# Side-chain swaps in a minibinder against a Streptomyces DUF1330 protein

The target was a DUF1330 domain-containing protein from Streptomyces.

Target sequence: MAVTYLMLARLPEGGLDAFDAYEGAVLPLLAEYGGHLERRLRTLDDQVEAHLITFPTSEDLAAYRADPRRSAAAPLLESSGAAVELLAVRDV

Starting binder: SMEKELYKLLGDAMKEIIEKFAKVKKDDVAFYDSAIKIYDNLAKKGKKAADEISPEFLEMLKKFIEGMKKWAKEAKKEAKKLKKSGEGSSIQ

Predicted starting complex, target first:
């Protein structure tokens, strides 16, 4: 059964360009772990971004999060100032 | 601004490298050399732009590039080991 996650990122003023670069460095890695970016949404004021992401298993998410390229991209996330949450979710 | 342009170049380069990586064999040493060259070119662009970007941005860029190059060099080392063992010719 596929597992679904909601990522929420709150972006401070001026953080969008760094955050976009961070996403360019890490989102393409999803496919290597069977992950899919189902929706990518940003509020009209650019203050919050949401991702609906699926993986084949929770272990695939864990492997994605442990990828050294994500660690190497951390300076970009830090520069963005984004506060990120990852929530396991289900349809209701 | 020059920082915005560098963020875009960085994100585009990462997307290209990761998408190409998904398509190459694990023992493709030449791919890792090309990735390292792309990262070196980004570092050169950051250095040339040093008077148009903040010192904090330049330091962030250096840390990011160093991290990505470290990953690529380790992956190249593993690719060479696979070639020596005669493995890594998988067609799947």
């Amino acid at each position: 059964m596929a597992v679904t996650y909601l990522m929420l990122a709150r972006l401070p003023e001026g953080g969008l360009d760094a955050f976009d670069a961070y996403e360019g460095a890490v989102l393409p890695l999803l496919a290597e772990y069977g992950g899919h970016l189902e929706r990518r949404l940003r509020t009209l004021d650019d203050q919050v971004e949401a991702h609906l992401i699926t993986f084949p298993t929770s272990e695939d998410l864990a492997a994605y999060r442990a990828d050294p390229r994500r660690s190497a991209a951390a300076p970009l996330l830090e520069s963005s100032g984004a506060a990120v949450e990852l929530l396991a979710v289900r349809d209701v | 601004s020059m920082e915005k342009e560098l963020y875009k170049l960085l994100g585009d380069a990462m997307k290209e490298i990761i998408e190409k990586f998904a398509k190459v064999k694990k023992d493709d040493v030449a791919f890792y050399d090309s990735a390292i060259k792309i990262y070196d070119n980004l570092a050169k662009k950051g250095k040339k732009a040093a008077d148009e970007i903040s010192p904090e941005f330049l330091e962030m860029l250096k840390k990011f590039i160093e991290g990505m190059k470290k990953w690529a060099k380790e992956a190249k080392k593993e690719a060479k080991k696979l070639k020596k063992s005669g493995e890594g010719s998988s067609i799947q």

All structures and effects described here came from computational prediction and scoring of the interface, not from measurement.

## The contact faces of helices 1 and 3

The first candidate carried Phe64Met in binder helix 3, where the phenylalanine had rested against target Ala73 and Leu76. It scored below the starting design. Methionine kept Leu76 but traded Ala73 for Pro75. Binder Tyr7 gained a hydrogen bond to target Ser79, while binder Met60 and Trp71 lost target Leu76 and Pro68, respectively. The flexible chain may have supported the surrounding packing less well.

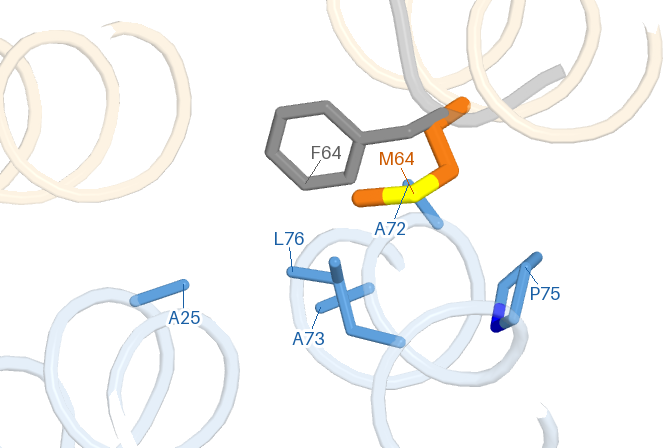
Phe64Met near target Ala73, Pro75 and Leu76, with the old side chain in gray, the new one in orange and target residues in blue. Throughout, dashed lines are the polar contacts of just the one model drawn; only those that persist from model to model count as bonds in the text.

Tyr7Gln replaced a helix 1 ring that lay across target Asp17, Ala18 and Ala21. Predicted binding was sharply reduced, and the binder could not be placed reliably on the target. Small alanines leave room for a broad, flat side chain, and glutamine probably could not cover them as tyrosine had.

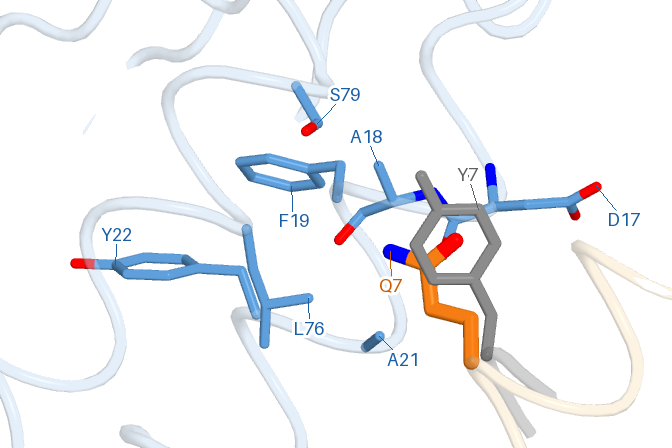
Tyr7Gln laid onto the earlier pose, beside target Asp17, Ala18 and Ala21.

Met68Trp and Trp71Phe came together in helix 3. The methionine had touched target Arg69 and Ala72, and the tryptophan Pro68 and Arg69. This candidate was predicted to bind far worse than the start, with no dependable bound arrangement. Crowding at position 68 or a smaller ring at 71 could have been responsible.

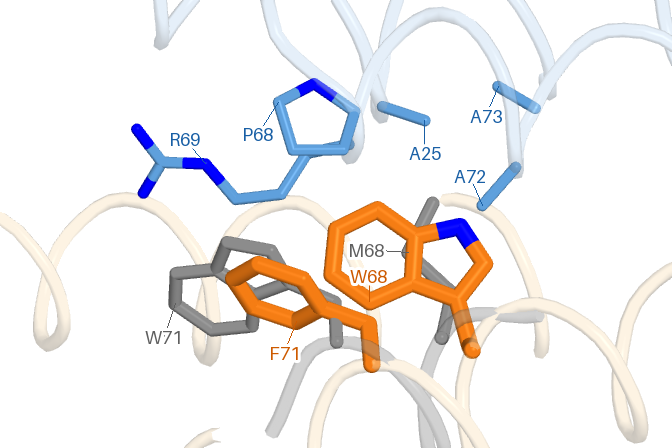
Met68Trp and Trp71Phe with target Pro68, Arg69 and Ala72.

Next, Phe21Trp enlarged a helix 1 ring that leaned on target Glu32, while Gly67Ser added a side chain where helix 3 only grazed target Ala72. The pair scored far below the start. Its placement was too uncertain to read contacts from, though both swaps added volume and either may have lacked room.

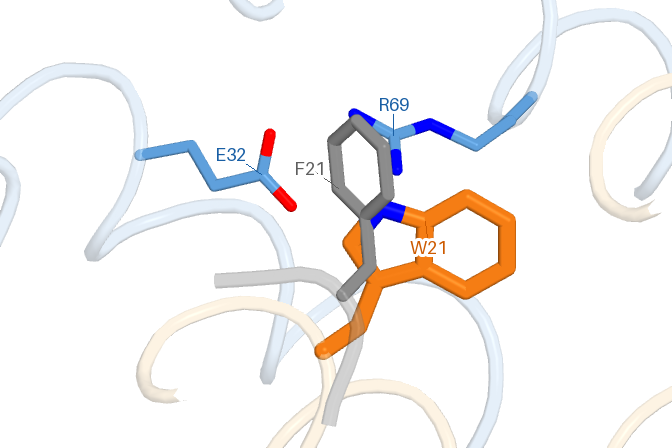
Phe21Trp beside target Glu32 and Arg69.

Met60Lys was combined with Phe64Met. Both original residues had touched target Leu76, with binder Met60 also reaching Pro75 and Phe64 reaching Ala73. Predicted binding was reduced. The binder shifted, leaving Lys60 just brushing target Ser79 and Met64 against Pro75, Leu76 and Ser79. Binder Met14 picked up target Ala72, Ala73 and Leu76, but binder Ile18, Lys63 and Met68 lost Pro28, Pro75 and Ala72, respectively. A charge may have suited this nonpolar patch poorly, although Phe64Met had already been unfavorable alone.

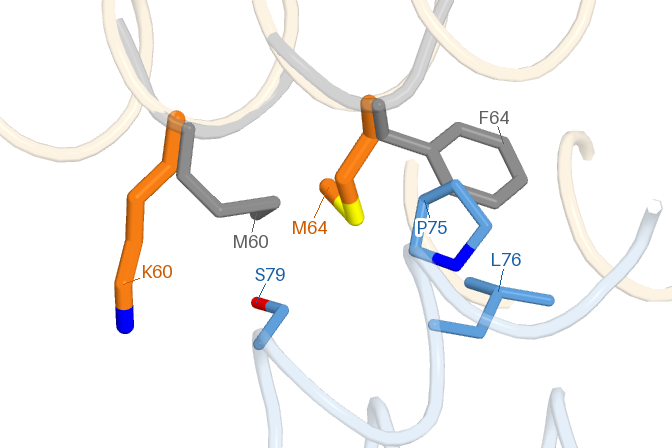
Met60Lys and Phe64Met near target Pro75, Leu76 and Ser79, with the old binder laid onto the new pose.

Tyr7Ser removed the ring over target Asp17, Ala18 and Ala21, and the accompanying Met68Trp replaced the chain against target Arg69 and Ala72. The candidate scored far below the starting design, which remained the current lead. No trustworthy complex emerged. Both positions had been altered in earlier poor candidates, so either swap could have contributed.

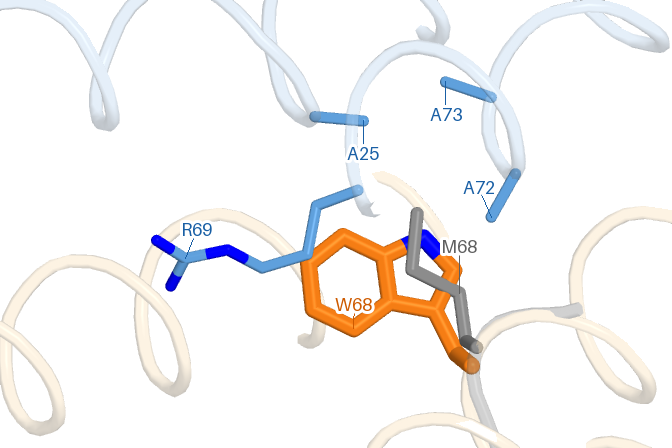
Met68Trp overlaid on the earlier pose, near target Arg69, Ala72 and Ala73.

## The middle of helix 1 and position 64

Lys15Arg changed a helix 1 residue that had made no consistent contact with the target. This candidate was predicted to bind far better and became the current lead. Arg15 settled against target Gly24 and Pro28, and its backbone formed a hydrogen bond with that of Gly24. Binder Ile18 and Phe64 both gained contact with target Ala25. Since the charge was unchanged, the benefit likely came from arginine's reach and flat end group, which in this setting could lie against the surface left open by glycine.

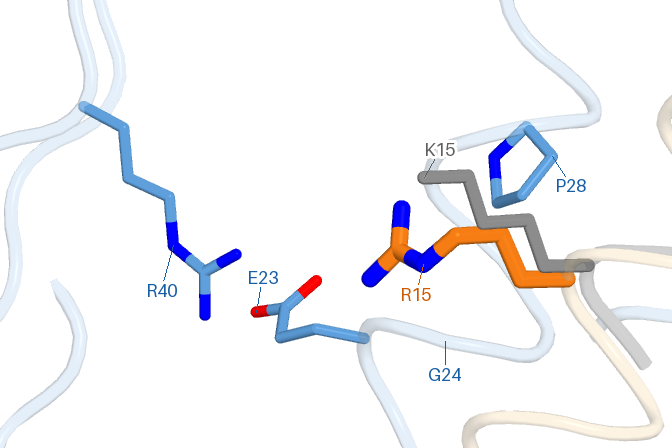
Lys15Arg with target Glu23, Gly24, Pro28 and Arg40.

On that background came Ile18Asn and Glu19Arg. The isoleucine had sat against target Ala25, Pro28 and Leu29, whereas the glutamate had only skimmed Pro28. Predicted binding improved, and both swaps were carried forward. Asn18 kept Pro28 and Leu29 and hydrogen-bonded to the backbone of target Ala25. Arg19 made fuller contact with Pro28, while binder Lys63 lost target Pro75. The new hydrogen bond may have helped, as may the longer arginine, but neither swap was tested alone.

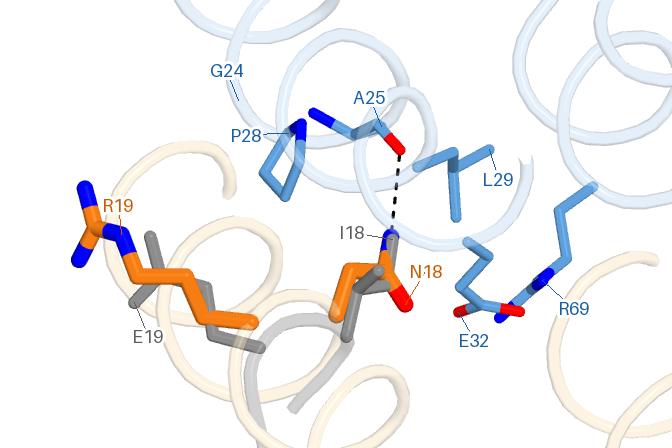
Ile18Asn and Glu19Arg facing target Ala25, Pro28 and Leu29.

Arg15Lys was then paired with Phe64Val. The arginine had held target Gly24 and Pro28, and the phenylalanine had touched Ala25, Ala73 and Leu76. The combination scored above the current lead and replaced it. Lys15 still touched Gly24, without the hydrogen bond, and Val64 fitted against target Pro75 and Leu76. Binder Met14 gained target Leu76, Phe21 gained Arg69 and Ala22 gained Glu32, while Tyr7 lost Ala21. Compact, branched valine may have let the helices settle in a way the longer methionine had not, but its share could not be separated from the return to lysine.

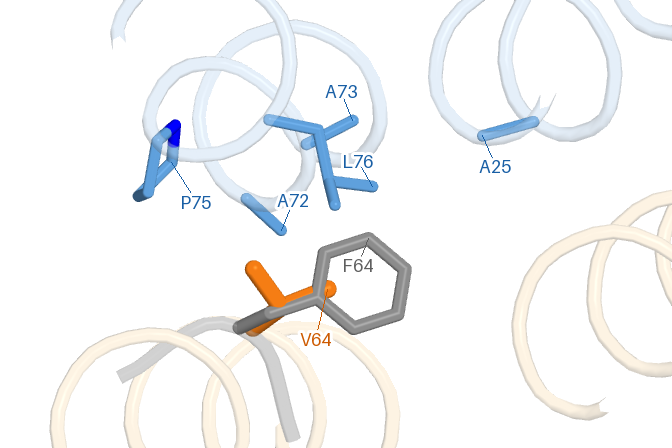
Phe64Val among target Ala25, Ala73, Pro75 and Leu76.

## The C-terminal region and the ends of the contact face

Ile91Asn altered the binder's terminal loop, where isoleucine had no lasting contact with the target. Predicted binding was essentially unchanged, and the swap was not kept. Asparagine made no regular contact either, so polarity there probably mattered little to the interface.

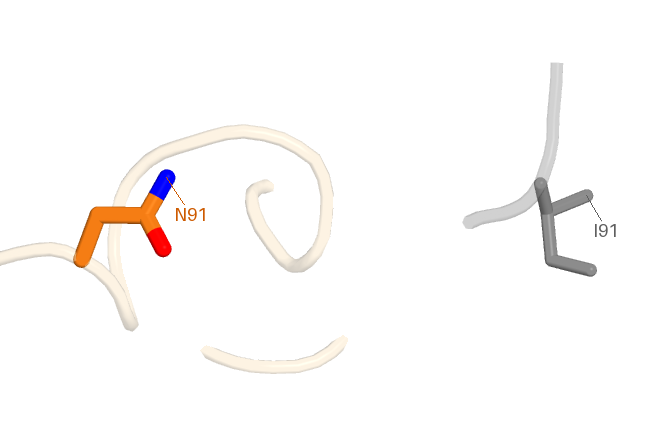
Ile91Asn, with the old binder laid onto the new pose and no target residue close enough to draw.

Lys84Ala trimmed a residue late in helix 3 that had also stayed clear of the target. It scored level with the current lead, which was retained. The alanine was likewise out of reach, suggesting that the interface did not depend on this charge.

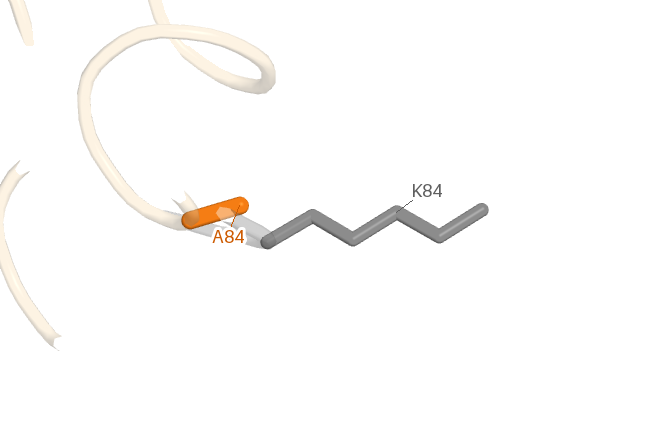
Lys84Ala, with no target residue near enough to be shown.

Lys4Tyr and Met68Lys changed both contact helices. Binder Lys4 had formed a salt bridge with target Asp17, and Met68 had lain across target Arg69, Ala72 and Ala73. Predicted binding was greatly reduced, and the binder's position became uncertain. Tyrosine could not preserve the salt bridge, and lysine would have brought a positive charge next to an arginine and nonpolar alanines. Either was a plausible cause.

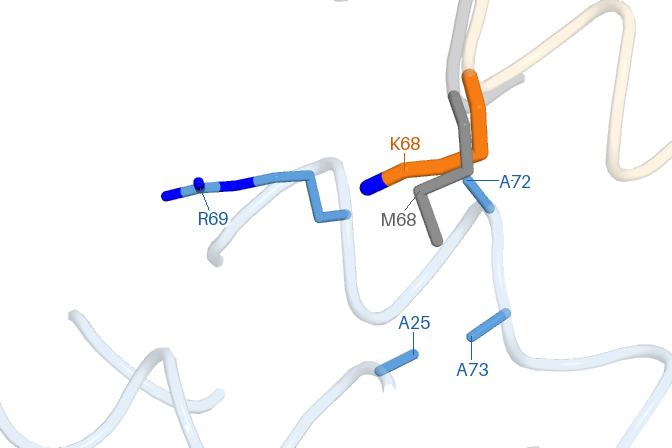
Met68Lys placed on the earlier pose, beside target Arg69, Ala72 and Ala73.

Ala22Leu lengthened a helix 1 side chain that had touched target Glu32. The candidate scored about the same as the current lead and was set aside. Leucine reached target Ala31 as well as Glu32, but binder Phe21 lost target Arg69, so gain and loss may have cancelled.

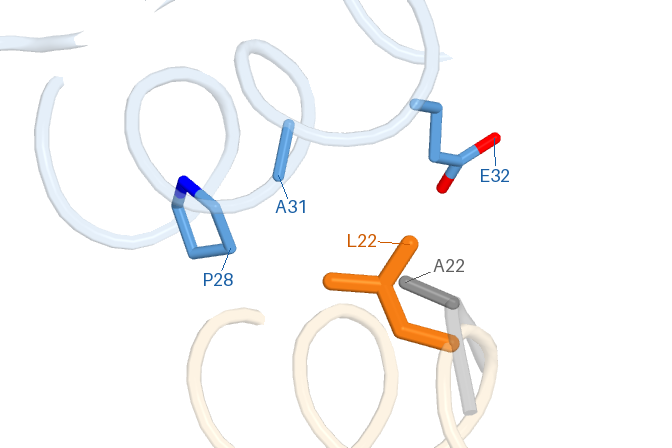
Ala22Leu next to target Pro28, Ala31 and Glu32.

Ala22Val put a shorter branched residue in place of the same alanine beside target Glu32. Again predicted binding hardly moved, and alanine stayed. Valine also added target Ala31, while binder Phe21 lost Arg69 and Lys63 lost Pro75. Extra nonpolar bulk at this edge appeared to be tolerated without any net benefit.

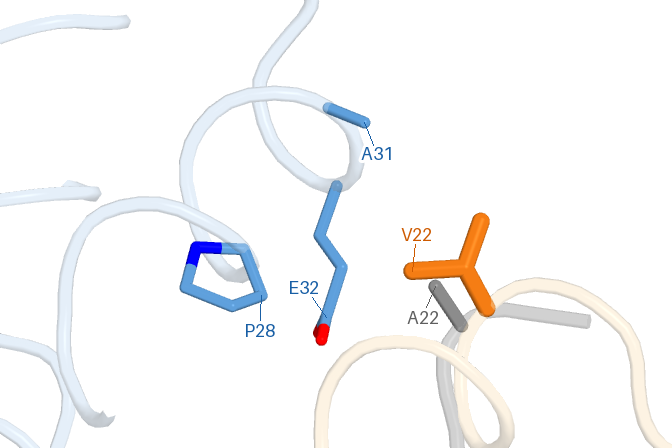
Ala22Val next to target Pro28, Ala31 and Glu32.

## Around target Pro75 and Ala25

Lys63Ile replaced a helix 3 lysine that, in the current lead, rested on target Pro75. This candidate was predicted to bind far worse. Isoleucine made no persistent target contact, and binder Ala22 lost target Glu32. Lysine's long hydrocarbon stem could apparently reach the proline where a shorter, branched chain could not. That contact had been lost in other candidates without evident cost, however, so it did not explain the size of the drop.

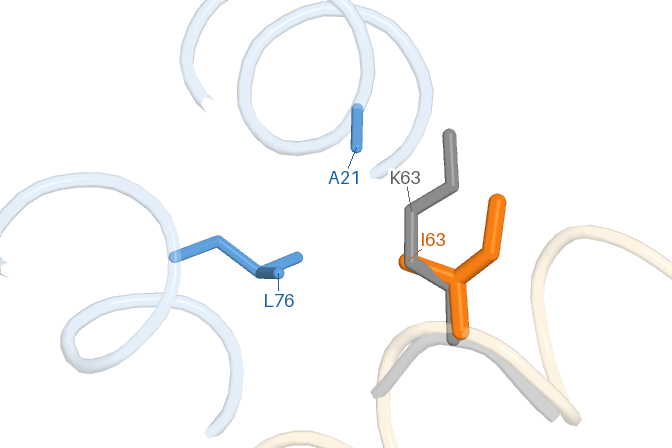
Lys63Ile with target Ala21 and Leu76, the old binder laid onto the new pose.

Lys15Arg was tried again, now with Met60Trp. The lysine had touched target Gly24, and the methionine Pro75 and Leu76. The pair scored far below the current lead and gave no reliable binding geometry. Because arginine had been favorable earlier, the bulky tryptophan was the likelier cause, though Arg15 was never tested alone alongside Val64.

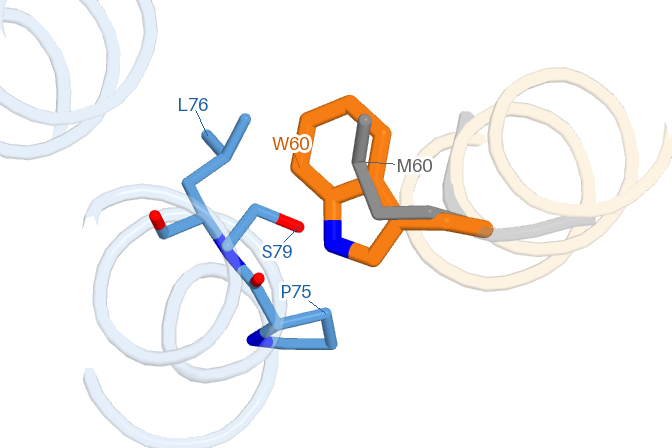
Met60Trp superimposed on the earlier pose, near target Pro75, Leu76 and Ser79.

Another candidate joined Met14Gln to Lys15Arg. Binder Met14 had spanned target Ala25 and Leu76, next to the lysine's contact with Gly24. Predicted binding fell steeply, and the complex could not be modelled with confidence. A polar amide between nonpolar side chains may have been costly, although a poor fit between Arg15 and the Val64 background also remained possible.

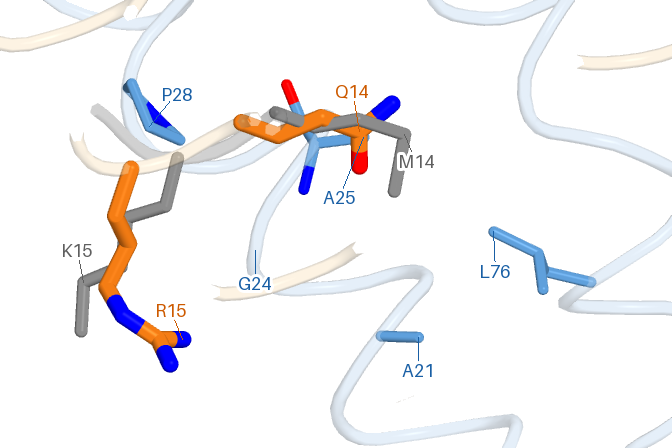
Met14Gln and Lys15Arg laid onto the earlier pose, with target Gly24, Ala25, Pro28 and Leu76.

Asn18Thr and Phe21Asp were made together. The asparagine had bonded to the backbone of target Ala25 and touched Pro28 and Leu29, while the phenylalanine had met target Glu32 and Arg69. Predicted binding was about unchanged, so the current lead stood. Thr18 kept Pro28 and Leu29 without the hydrogen bond. Asp21 formed a salt bridge with Arg69 but sat close to the similarly charged Glu32. Binder Tyr7 regained target Ala21, and Trp71 lost Pro68. These gains and losses may have balanced.

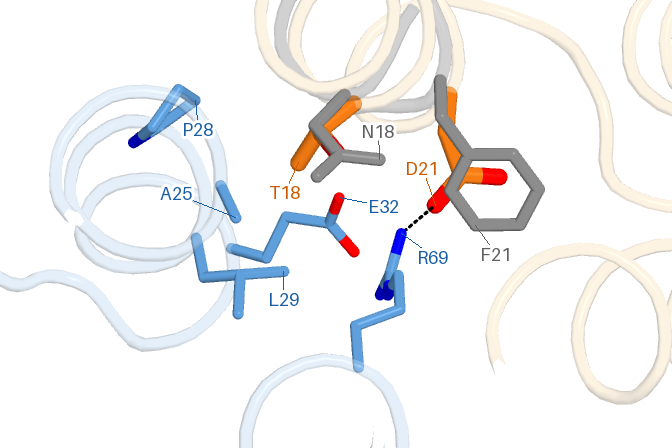
Asn18Thr and Phe21Asp facing target Ala25, Pro28, Leu29, Glu32 and Arg69.

## The interface as a whole

The best design overall was the candidate produced by Arg15Lys and Phe64Val. It differed from the start by Ile18Asn, Glu19Arg and Phe64Val, had a confidently modelled interface, and was predicted to bind far better than the starting binder.

Final binder: SMEKELYKLLGDAMKEINRKFAKVKKDDVAFYDSAIKIYDNLAKKGKKAADEISPEFLEMLKKVIEGMKKWAKEAKKEAKKLKKSGEGSSIQ

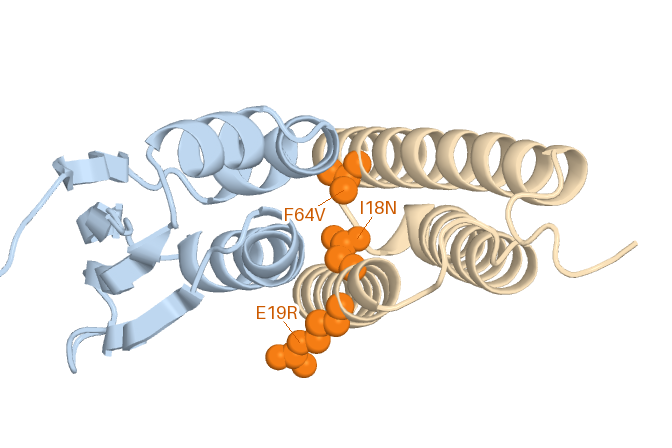
The final complex, with the target in pale blue, the binder in pale orange and side chains that differ from the start as orange spheres.

The predictions favored a largely nonpolar face over the target's alanine- and proline-rich helices, with selected polar contacts. On binder helix 1, that meant positive Lys4 by target Asp17, aromatic Tyr7 over Asp17, Ala18 and Leu76, and nonpolar Met14 between Ala25 and Leu76. Binder Asn18 and Arg19 were favored as a pair, supplying a hydrogen bond to the target backbone and a long chain against Pro28. Position 15 took a long, basic residue, with arginine preferred alongside Phe64 and lysine present in the best design.

On helix 3, the predictions favored flexible Met60, long Lys63 and compact Val64 around target Pro75 and Leu76. They also favored keeping nonpolar Met68 over target Arg69, Ala72 and Ala73, and the broad ring of Trp71 over Pro68 and Arg69.

The clearest binder residues to avoid were glutamine at 7, isoleucine at 63 and methionine at 64, each unfavorable alone. Paired swaps also cast doubt on glutamine at 14 and on lysine or tryptophan at 60 or 68. Enlarging position 22 or changing the distant positions 84 and 91 brought no predicted gain.